# Mutating a minibinder against shikimate kinase

Shikimate kinase uses ATP to phosphorylate shikimate, a step on the route to the aromatic amino acids. The site considered here is built from helices and their connecting loops, and it mixes charged side chains, hydrophobic patches and glycine-rich backbone.

Target sequence: MDAEIKAICDTVHDRLGPRSIVLVGLMGAGKSAVGRKLAALLDLPFIDADAEIENVSNMTIPELFEHYGEPEFRALEQRVIARLLKSGPQVLATGGGAFINETTREAIRRDSVSVWLSADLDLLMERVSRRQNRPLLRAPDPRAVMQKLISERYPVYRLANVEVRSQDISKEEMAANVAAAIAGFLQLPAGKQTSDNETSGAFAATTGTTGK

Starting binder, 94 residues: SKLSPEEREKELERRDGERSLRYYQQFQAMGPKKAEKLLKEYEAKAAALGGGDTPAVRAEFEKFDAAVKAAGDPMLIAIADHVDYEAMQVVLNQ

Modelled complex:
């Protein structure tokens, strides 16, 4: 293991405590693939919230949407994530809508280090517009739908403790970048690591590139 | 248990990709199912209005047509929330 990467992993190990590392953002940013590599790098369990939702419901997520609708799915998602957060330290990948729920977001704030894996519109559209991903061909204007989704959600995802931009590099390199950003966040003074009593949202920590 | 660490990692990546592909296919299939449900609802409303080619029946058809055209947006959003395209690409490139 590279000495710099080892030092990063040691920092996370020493400072994370019982908290989960929670990956938030649109699934198109690669949260599962990067999350597994991150968990392996940090020697932590990897949990996918969508997989756990399926396990406890005995239904796939699309089946839950079809039979019960989105509001009931979101209620189940919130309860499952709240339970999973008590099982840290771990890396937890969440669906794109989980962090949007204020109750879930507050639980994540209390019990975890949240990481937004962000991707710009062009990268997301390239990934979802490939021939084999034909769902975009069924919406009248899929780029407009995605742009609106980004404009509504990215201000909320920015409330995460850490932001790391998804890049077209290896998953191992992405995981190392995420670990470095987490280590940098964990080295901040405790008062800068999320405070309910401050002007919340305006001072949520992002990647080291933001400096604040 | 008989897999090397590298083989175990590849197997987990494959299972993630297969799950994402399953979600993609199931969400994609919901569009035609929703359109069929909307069609049945329109047919019932048109019958209740006496059927035929009347302004009232045409108004209901226009509502049905607009609802079918709008159904794609929620499907795309659900796909954006739950389908990991990086993981799915592993399976699709096989």
């Amino acid at each position: 293991m590279d000495a710099e990467i080892k030092a990063i992993c040691d920092t996370v190990h020493d400072r994370l405590g019982p908290r989960s590392i929670v990956l938030v953002g649109l699934m198109g940013a690669g949260k599962s693939a990067v999350g597994r590599k991150l968990a392996a790098l940090l020697d932590l369990p990897f949990i996918d919230a969508d997989a756990e939702i399926e396990n406890v419901s005995n239904m796939t997520i699309p089946e839950l949407f079809e039979h019960y609708g989105e509001p009931e799915f979101r209620a189940l998602e919130q309860r499952v994530i709240a339970r999973l957060l008590k099982s840290g330290p771990q890396v937890l990948a969440t669906g794109g809508g989980a962090f949007i729920n204020e109750t879930t977001r507050e639980a994540i704030r209390r019990d975890s280090v949240s990481v937004w894996l962000s991707a710009d519109l062009d990268l997301l559209m390239e990934r979802v517009s490939r021939r084999q991903n034909r769902p975009l061909l069924r919406a009248p204007d899929p780029r407009a739908v995605m742009q609106k989704l980004i404009s509504e959600r990215y201000p909320v995802y920015r409330l995460a403790n850490v932001e790391v931009r998804s890049q077209d590099i290896s998953k191992e390199e992405m995981a190392a970048n995420v670990a470095a950003a987490i280590a940098g966040f964990l080295q901040l003074p405790a008062g800068k690591q999320t405070s309910d009593n401050e002007t919340s949202g305006a001072f949520a920590a992002t990647t080291g590139t933001t400096g604040k | 248990s008989k897999l090397s660490p590298e083989e175990r990692e590849k197997e987990l990546e494959r299972r993630d990709g297969e799950r994402s592909l399953r979600y993609y296919q199931q969400f994609q299939a919901m569009g035609p199912k929703k359109a069929e449900k909307l069609l049945k609802e329109y047919e019932a409303k048109a019958a209740a209005l006496g059927g035929g080619d009347t302004p009232a029946v045409r108004a209901e058809f226009e509502k049905f047509d607009a609802a079918v055209k709008a159904a794609g947006d929620p499907m795309l959003i659900a796909i954006a929330d739950h389908v990991d395209y990086e993981a799915m690409q592993v399976v699709l490139n096989q």

The binder's first helix runs past the target's basic R36 and K37, its acidic D48 and E54, and a patch around P62. The second helix reaches the target's G96 and V145, and the third meets its R127.

All structures and binding changes here are computed, not measured in the lab. Each mutant is made from the working design, the best one so far, and compared with it.

## K69F

With K69F, the binder's predicted affinity falls sharply. The lysine, in helix 2, only grazes the target's P140, whereas phenylalanine rests against R138, P140 and V145, and the binder shifts position. The rigid ring may fit only by displacing other parts of the interface. K69 stays.

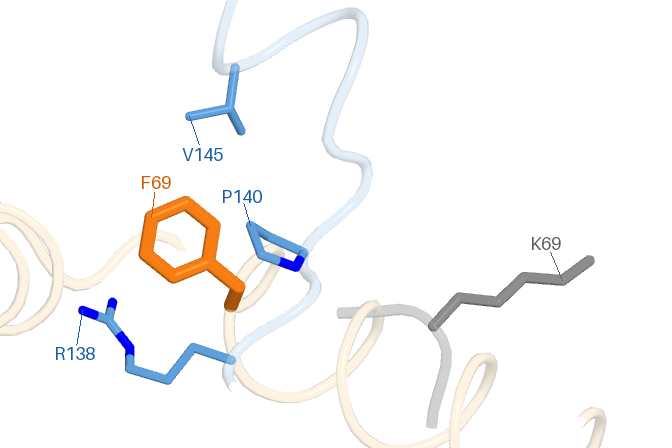
K69F near target R138, P140 and V145, with the old binder laid onto the new pose, the old side chain gray, the new one orange and target residues blue. The close-ups each come from a single predicted structure, whose polar contacts are dashed; only those that persist from model to model count as bonds in the text.

## R19M

Between the working design and R19M, the working design is by far the better predicted binder. The arginine, in helix 1, forms a salt bridge with the target's D48, and with methionine no reliable bound arrangement emerges. A hydrophobic side chain may suit these polar surroundings poorly, though that does not make the bridge itself essential.

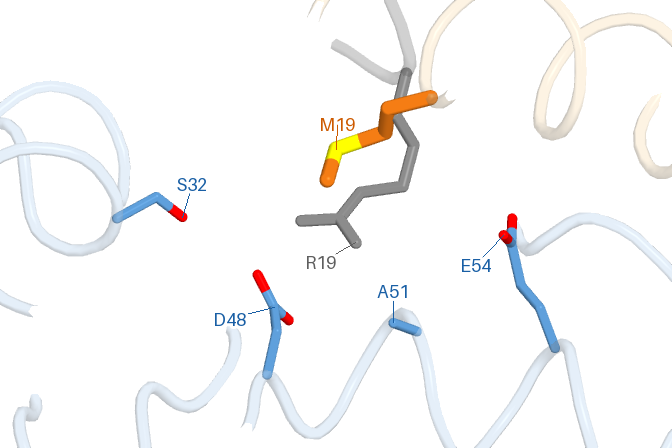
R19M laid onto the earlier pose, with target S32, D48, A51 and E54.

## Q28Y

Q28Y is predicted to hurt binding badly. The helix 1 glutamine brushes the target's R134, while tyrosine leans on R138. Next door, the binder's F27 loses its hold on target P62 and F65, so the new contact may come at the price of more useful packing.

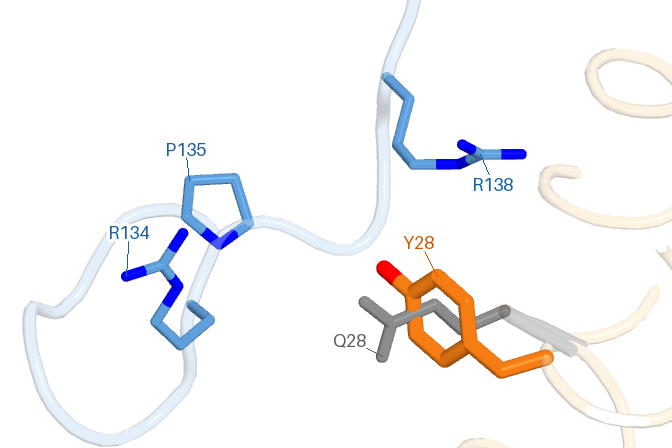
Q28Y with target R134, P135 and R138.

## E13Y+Y23W

For E13Y+Y23W, the prediction is much weaker binding. In helix 1, E13 pairs with the target's K37, while Y23 hydrogen-bonds to target E54 and lies against I61 and P62. The mutant cannot be placed with confidence, and either larger side chain could be responsible. The starting binder remains the working design.

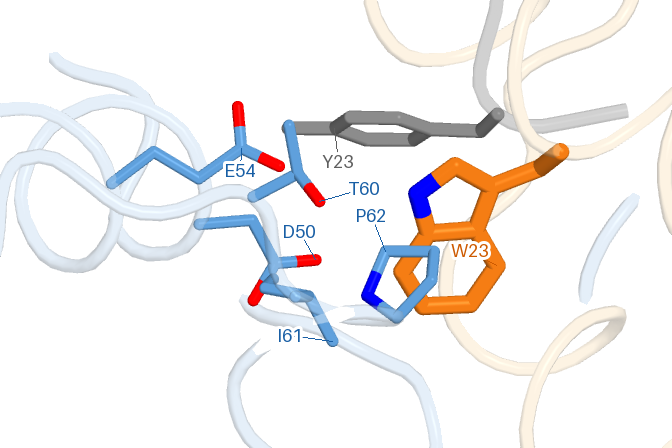
Y23W with target D50, E54, T60, I61 and P62.

## R22K+P32I

With R22K+P32I, predicted affinity rises. Binder position 22 trades a salt bridge with the target's E54 for packing against T60. At position 32, proline rests on target R138, which isoleucine hardly reaches.

These contacts do not readily explain the gain. Removing a proline might help helix 1, but neither mutation is tested alone. Both are carried forward.

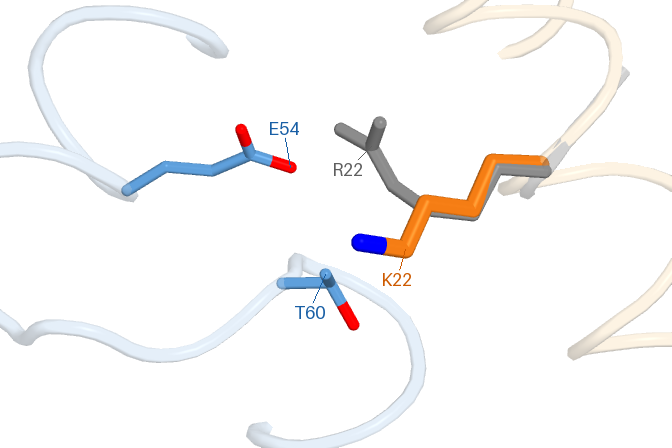
R22K with target E54 and T60.

## H82E+D84V

Set against H82E+D84V, the working design is expected to bind far better. The binder's H82 hydrogen-bonds to target D50 and nestles among I61, F65 and F73. Its D84, in the loop after helix 2, hydrogen-bonds to the backbone of target S32 and A33.

The mutant has no dependable pose. Glutamate could repel the target's D50, and valine's side chain cannot accept hydrogen bonds, so both mutations are suspects.

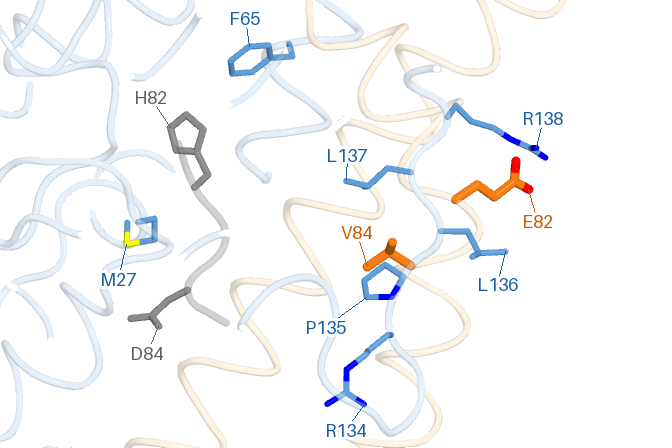
H82E+D84V laid onto the earlier pose, with target M27, F65 and R134 through R138.

## F27Q+D73E

F27Q+D73E greatly hurts modelled binding. The binder's F27 covers the target's hydrophobic I61, P62 and F65, while glutamine just skims P62. In helix 2, the longer glutamate at 73 firms up a faint contact with target V145. Lost aromatic packing is a plausible cause, although the pair does not isolate it.

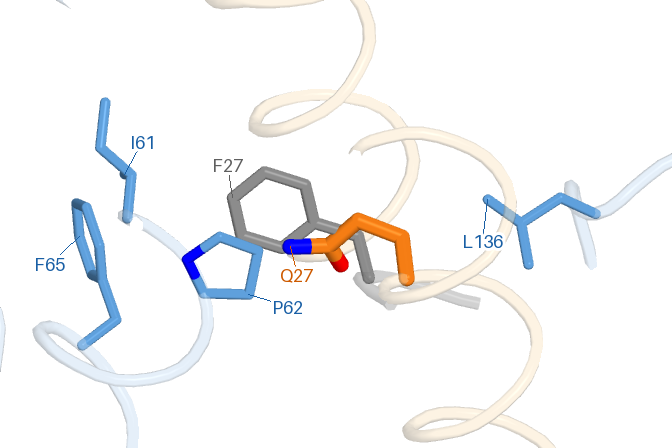
F27Q with target I61, P62, F65 and L136.

## M30I+N93Y

For M30I+N93Y, the prediction is essentially unchanged binding. Isoleucine keeps methionine's contacts with target P62 and E66 but gives up F65. In helix 3, N93 has no stable partner, and tyrosine only grazes the target's R131. Both changes appear peripheral, and neither is kept.

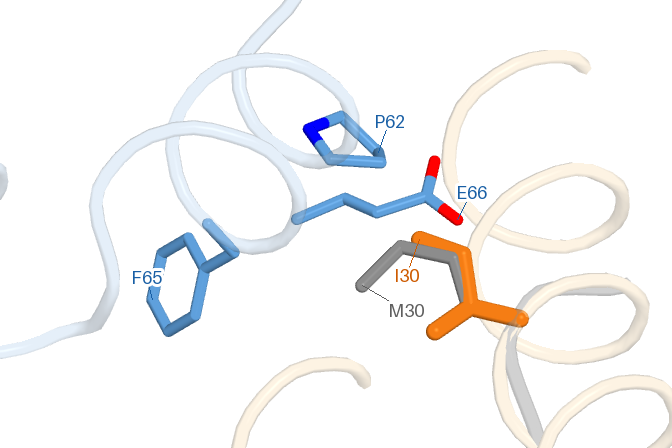
M30I with target P62, F65 and E66.

## H82Y

With H82Y, predicted affinity falls. Tyrosine keeps histidine's packing on target D50, I61, F65 and F73 and adds G95, but it hydrogen-bonds to R74 and E77 instead of D50. The binder's D84 also loses contact with target G30. The pocket seems to prefer the compact histidine and its original partner, despite the extra contacts on offer.

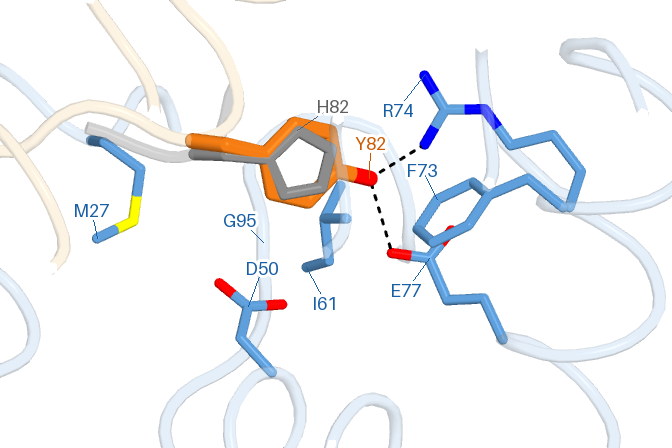
H82Y with target D50, I61, F73, R74, E77 and G95.

## K69M+D73L

Between K69M+D73L and the working design, neither is the clearly better predicted binder. Methionine extends lysine's contact with target P140 to R138 and A139, and leucine settles on V145, which aspartate only brushes. Meanwhile, binder L76 and A80 lose target P142 and M146, respectively. Gains and losses may cancel, and the pair is dropped.

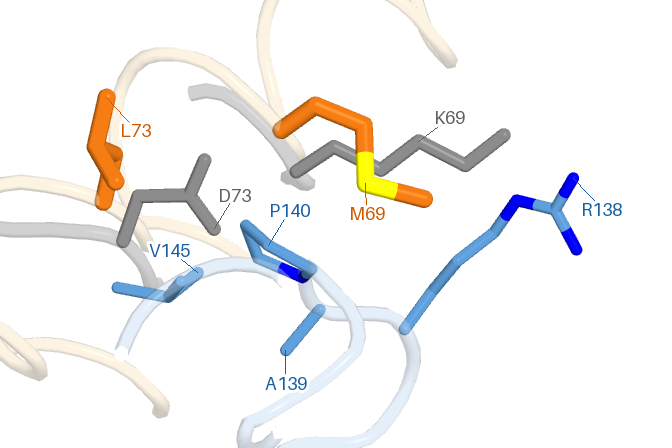
K69M+D73L with target R138, A139, P140 and V145.

## D81E

D81E is neutral for predicted binding. Either acid at this helix 2 position forms salt bridges with the target's R74 and R153, and the backbone hydrogen bond to G96 survives. Glutamate also approaches the like-charged target E70. Keeping the charge seems to be enough, and the extra length earns nothing, so D81 stays.

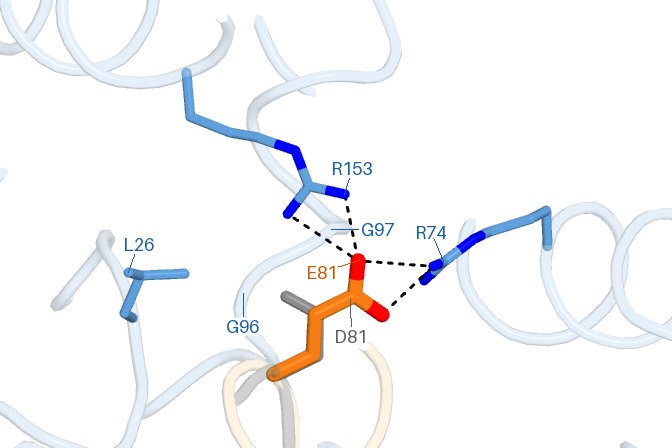
D81E with target L26, R74, G96, G97 and R153.

## Y23R

For Y23R, the prediction is stronger binding. Tyrosine's hydrogen bond to the target's E54 becomes a salt bridge, and contact with P62 remains, though I61 is lost. A positive charge probably suits this acid, which has lacked its arginine partner since R22K.

The gain comes even though binder R19 loses its bridge to target D48, suggesting that this bridge is dispensable. Y23R joins the working design.

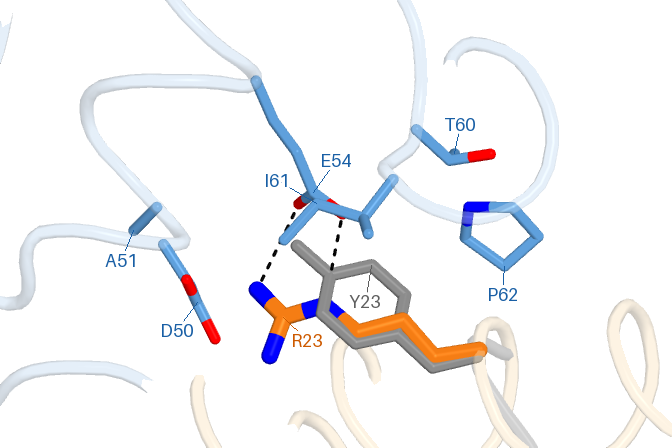
Y23R with target D50, A51, E54, T60, I61 and P62.

## D81E with R23 in place

With D81E on this new background, predicted affinity holds steady. Glutamate again preserves aspartate's links to target R74, R153 and G96 while coming close to E70. The site appears to accept either length of acid, and D81 is retained.

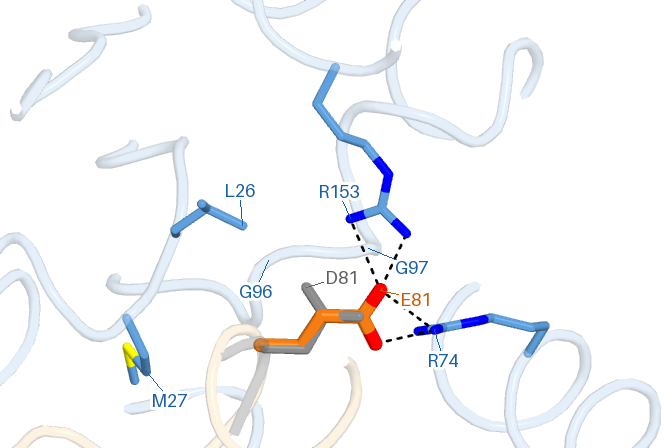
D81E with target L26, M27, R74, G96, G97 and R153.

## L12D+M30I

Neither L12D+M30I nor the working design has a clear edge in modelled binding. Aspartate keeps leucine's contact with the target's R36 and adds a salt bridge, while isoleucine touches target P62 and E66 as methionine does. The bridge may add little because the binder's D16 already pairs with that arginine. Neither mutation is kept.

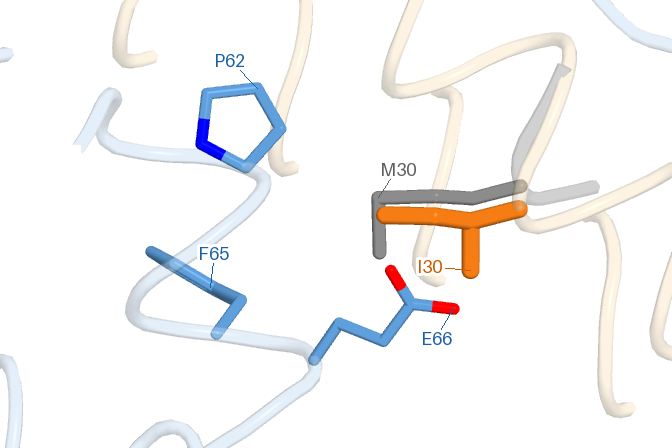
M30I with target P62, F65 and E66.

## F27G

F27G is predicted to hurt binding. Phenylalanine lies against the target's P62 and F65, whereas glycine scarcely reaches P62. Some helix 2 contacts with target V145 and M146 also disappear. This single mutation supports a role for the ring's hydrophobic packing, although glycine may also loosen helix 1.

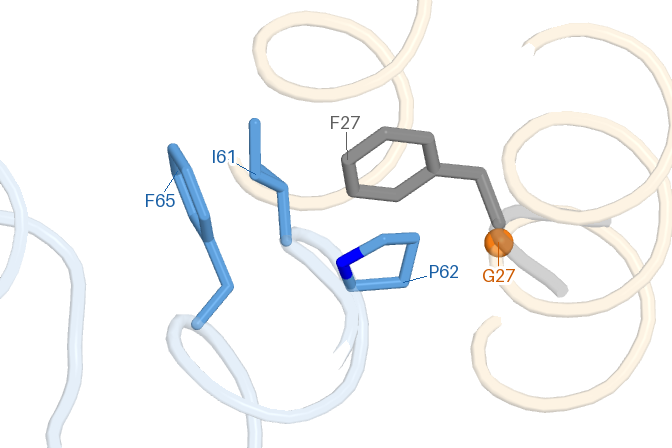
F27G with target I61, P62 and F65.

## E13L

For E13L, the prediction is little change in binding. The binder gives up a salt bridge with the target's K37, and leucine rests on A33 instead. That bridge appears replaceable, perhaps because binder E9 pairs with the same lysine. E13 stays.

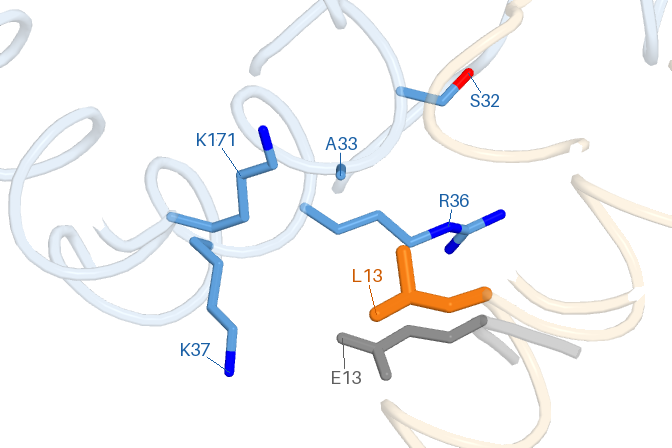
E13L with target S32, A33, R36, K37 and K171.

## R23L

With R23L, predicted affinity drops. Leucine still touches the target's P62 but cannot form arginine's salt bridge with E54, and binder F27 and H82 both lose contact with target F65. The return of the bridge from binder R19 to target D48 does not compensate. Position 23 seems to need more than hydrophobic packing.

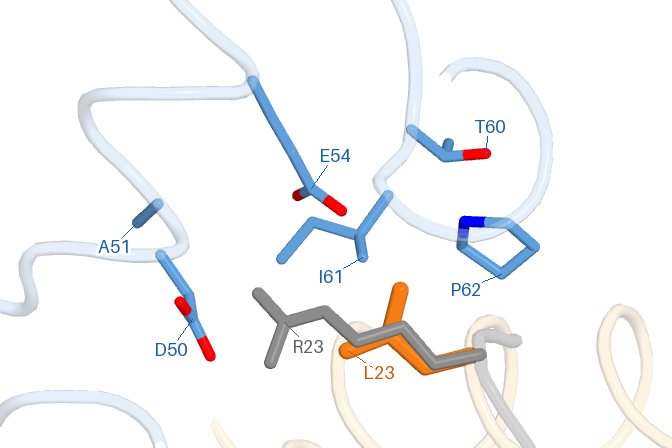
R23L with target D50, A51, E54, T60, I61 and P62.

## D16W+D84F

Compared with D16W+D84F, the working design is much the better predicted binder. Its D16 pairs with the target's R36, and its D84 tucks against target M27, G30 and S32, bonding to the backbone of S32 and A33. No trustworthy complex emerges for the mutant. Large aromatic rings probably cannot stand in for these small acids, but the blame cannot be divided between them.

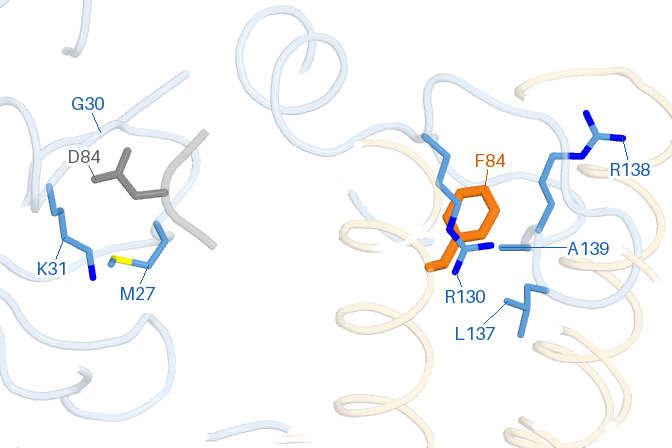
D84F laid onto the earlier pose, with target M27, G30, K31, R130 and L137 through A139.

## The best design: R22K+Y23R+P32I

The best design carries R22K+Y23R+P32I, all in helix 1. It has a confidently modelled interface and is predicted to bind better than the start.

Final sequence: SKLSPEEREKELERRDGERSLKRYQQFQAMGIKKAEKLLKEYEAKAAALGGGDTPAVRAEFEKFDAAVKAAGDPMLIAIADHVDYEAMQVVLNQ

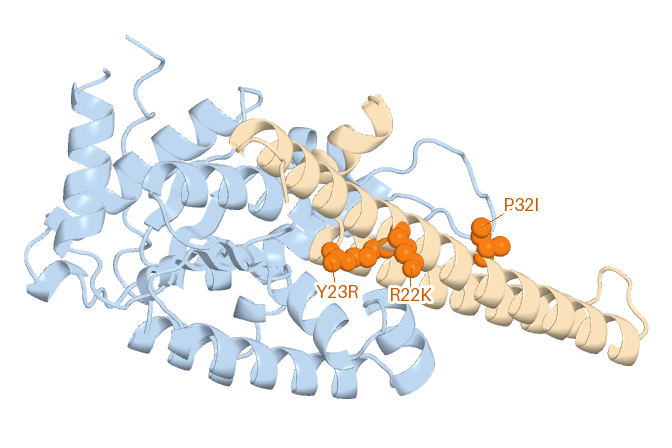
The final complex, with the target pale blue, the binder pale orange and the side chains changed by R22K+Y23R+P32I as orange spheres.

## What this target wants

Along binder helix 1, the predictions favor arginine at 23, facing target E54, over tyrosine or leucine. They also favor phenylalanine at 27 on target P62 and F65, and arginine over methionine at 19. Binder K22 and I32 are supported only as a pair, while positions 12, 13 and 30 tolerate some change.

Around the end of helix 2, they favor keeping an acid of either length at 81 for target R74 and R153, and histidine at 82 beside target D50. The binder's D84 and D16 look worth preserving, though each is changed only alongside another mutation. Its L76 and I77 cover the hydrophobic surface around target V145, but no mutant tests them.

The predictions discourage stripping the ring from binder position 27 and adding aromatic bulk at 28, 69 or 82. At those last three positions, a larger ring makes new contacts with the target, yet modelled binding gets worse.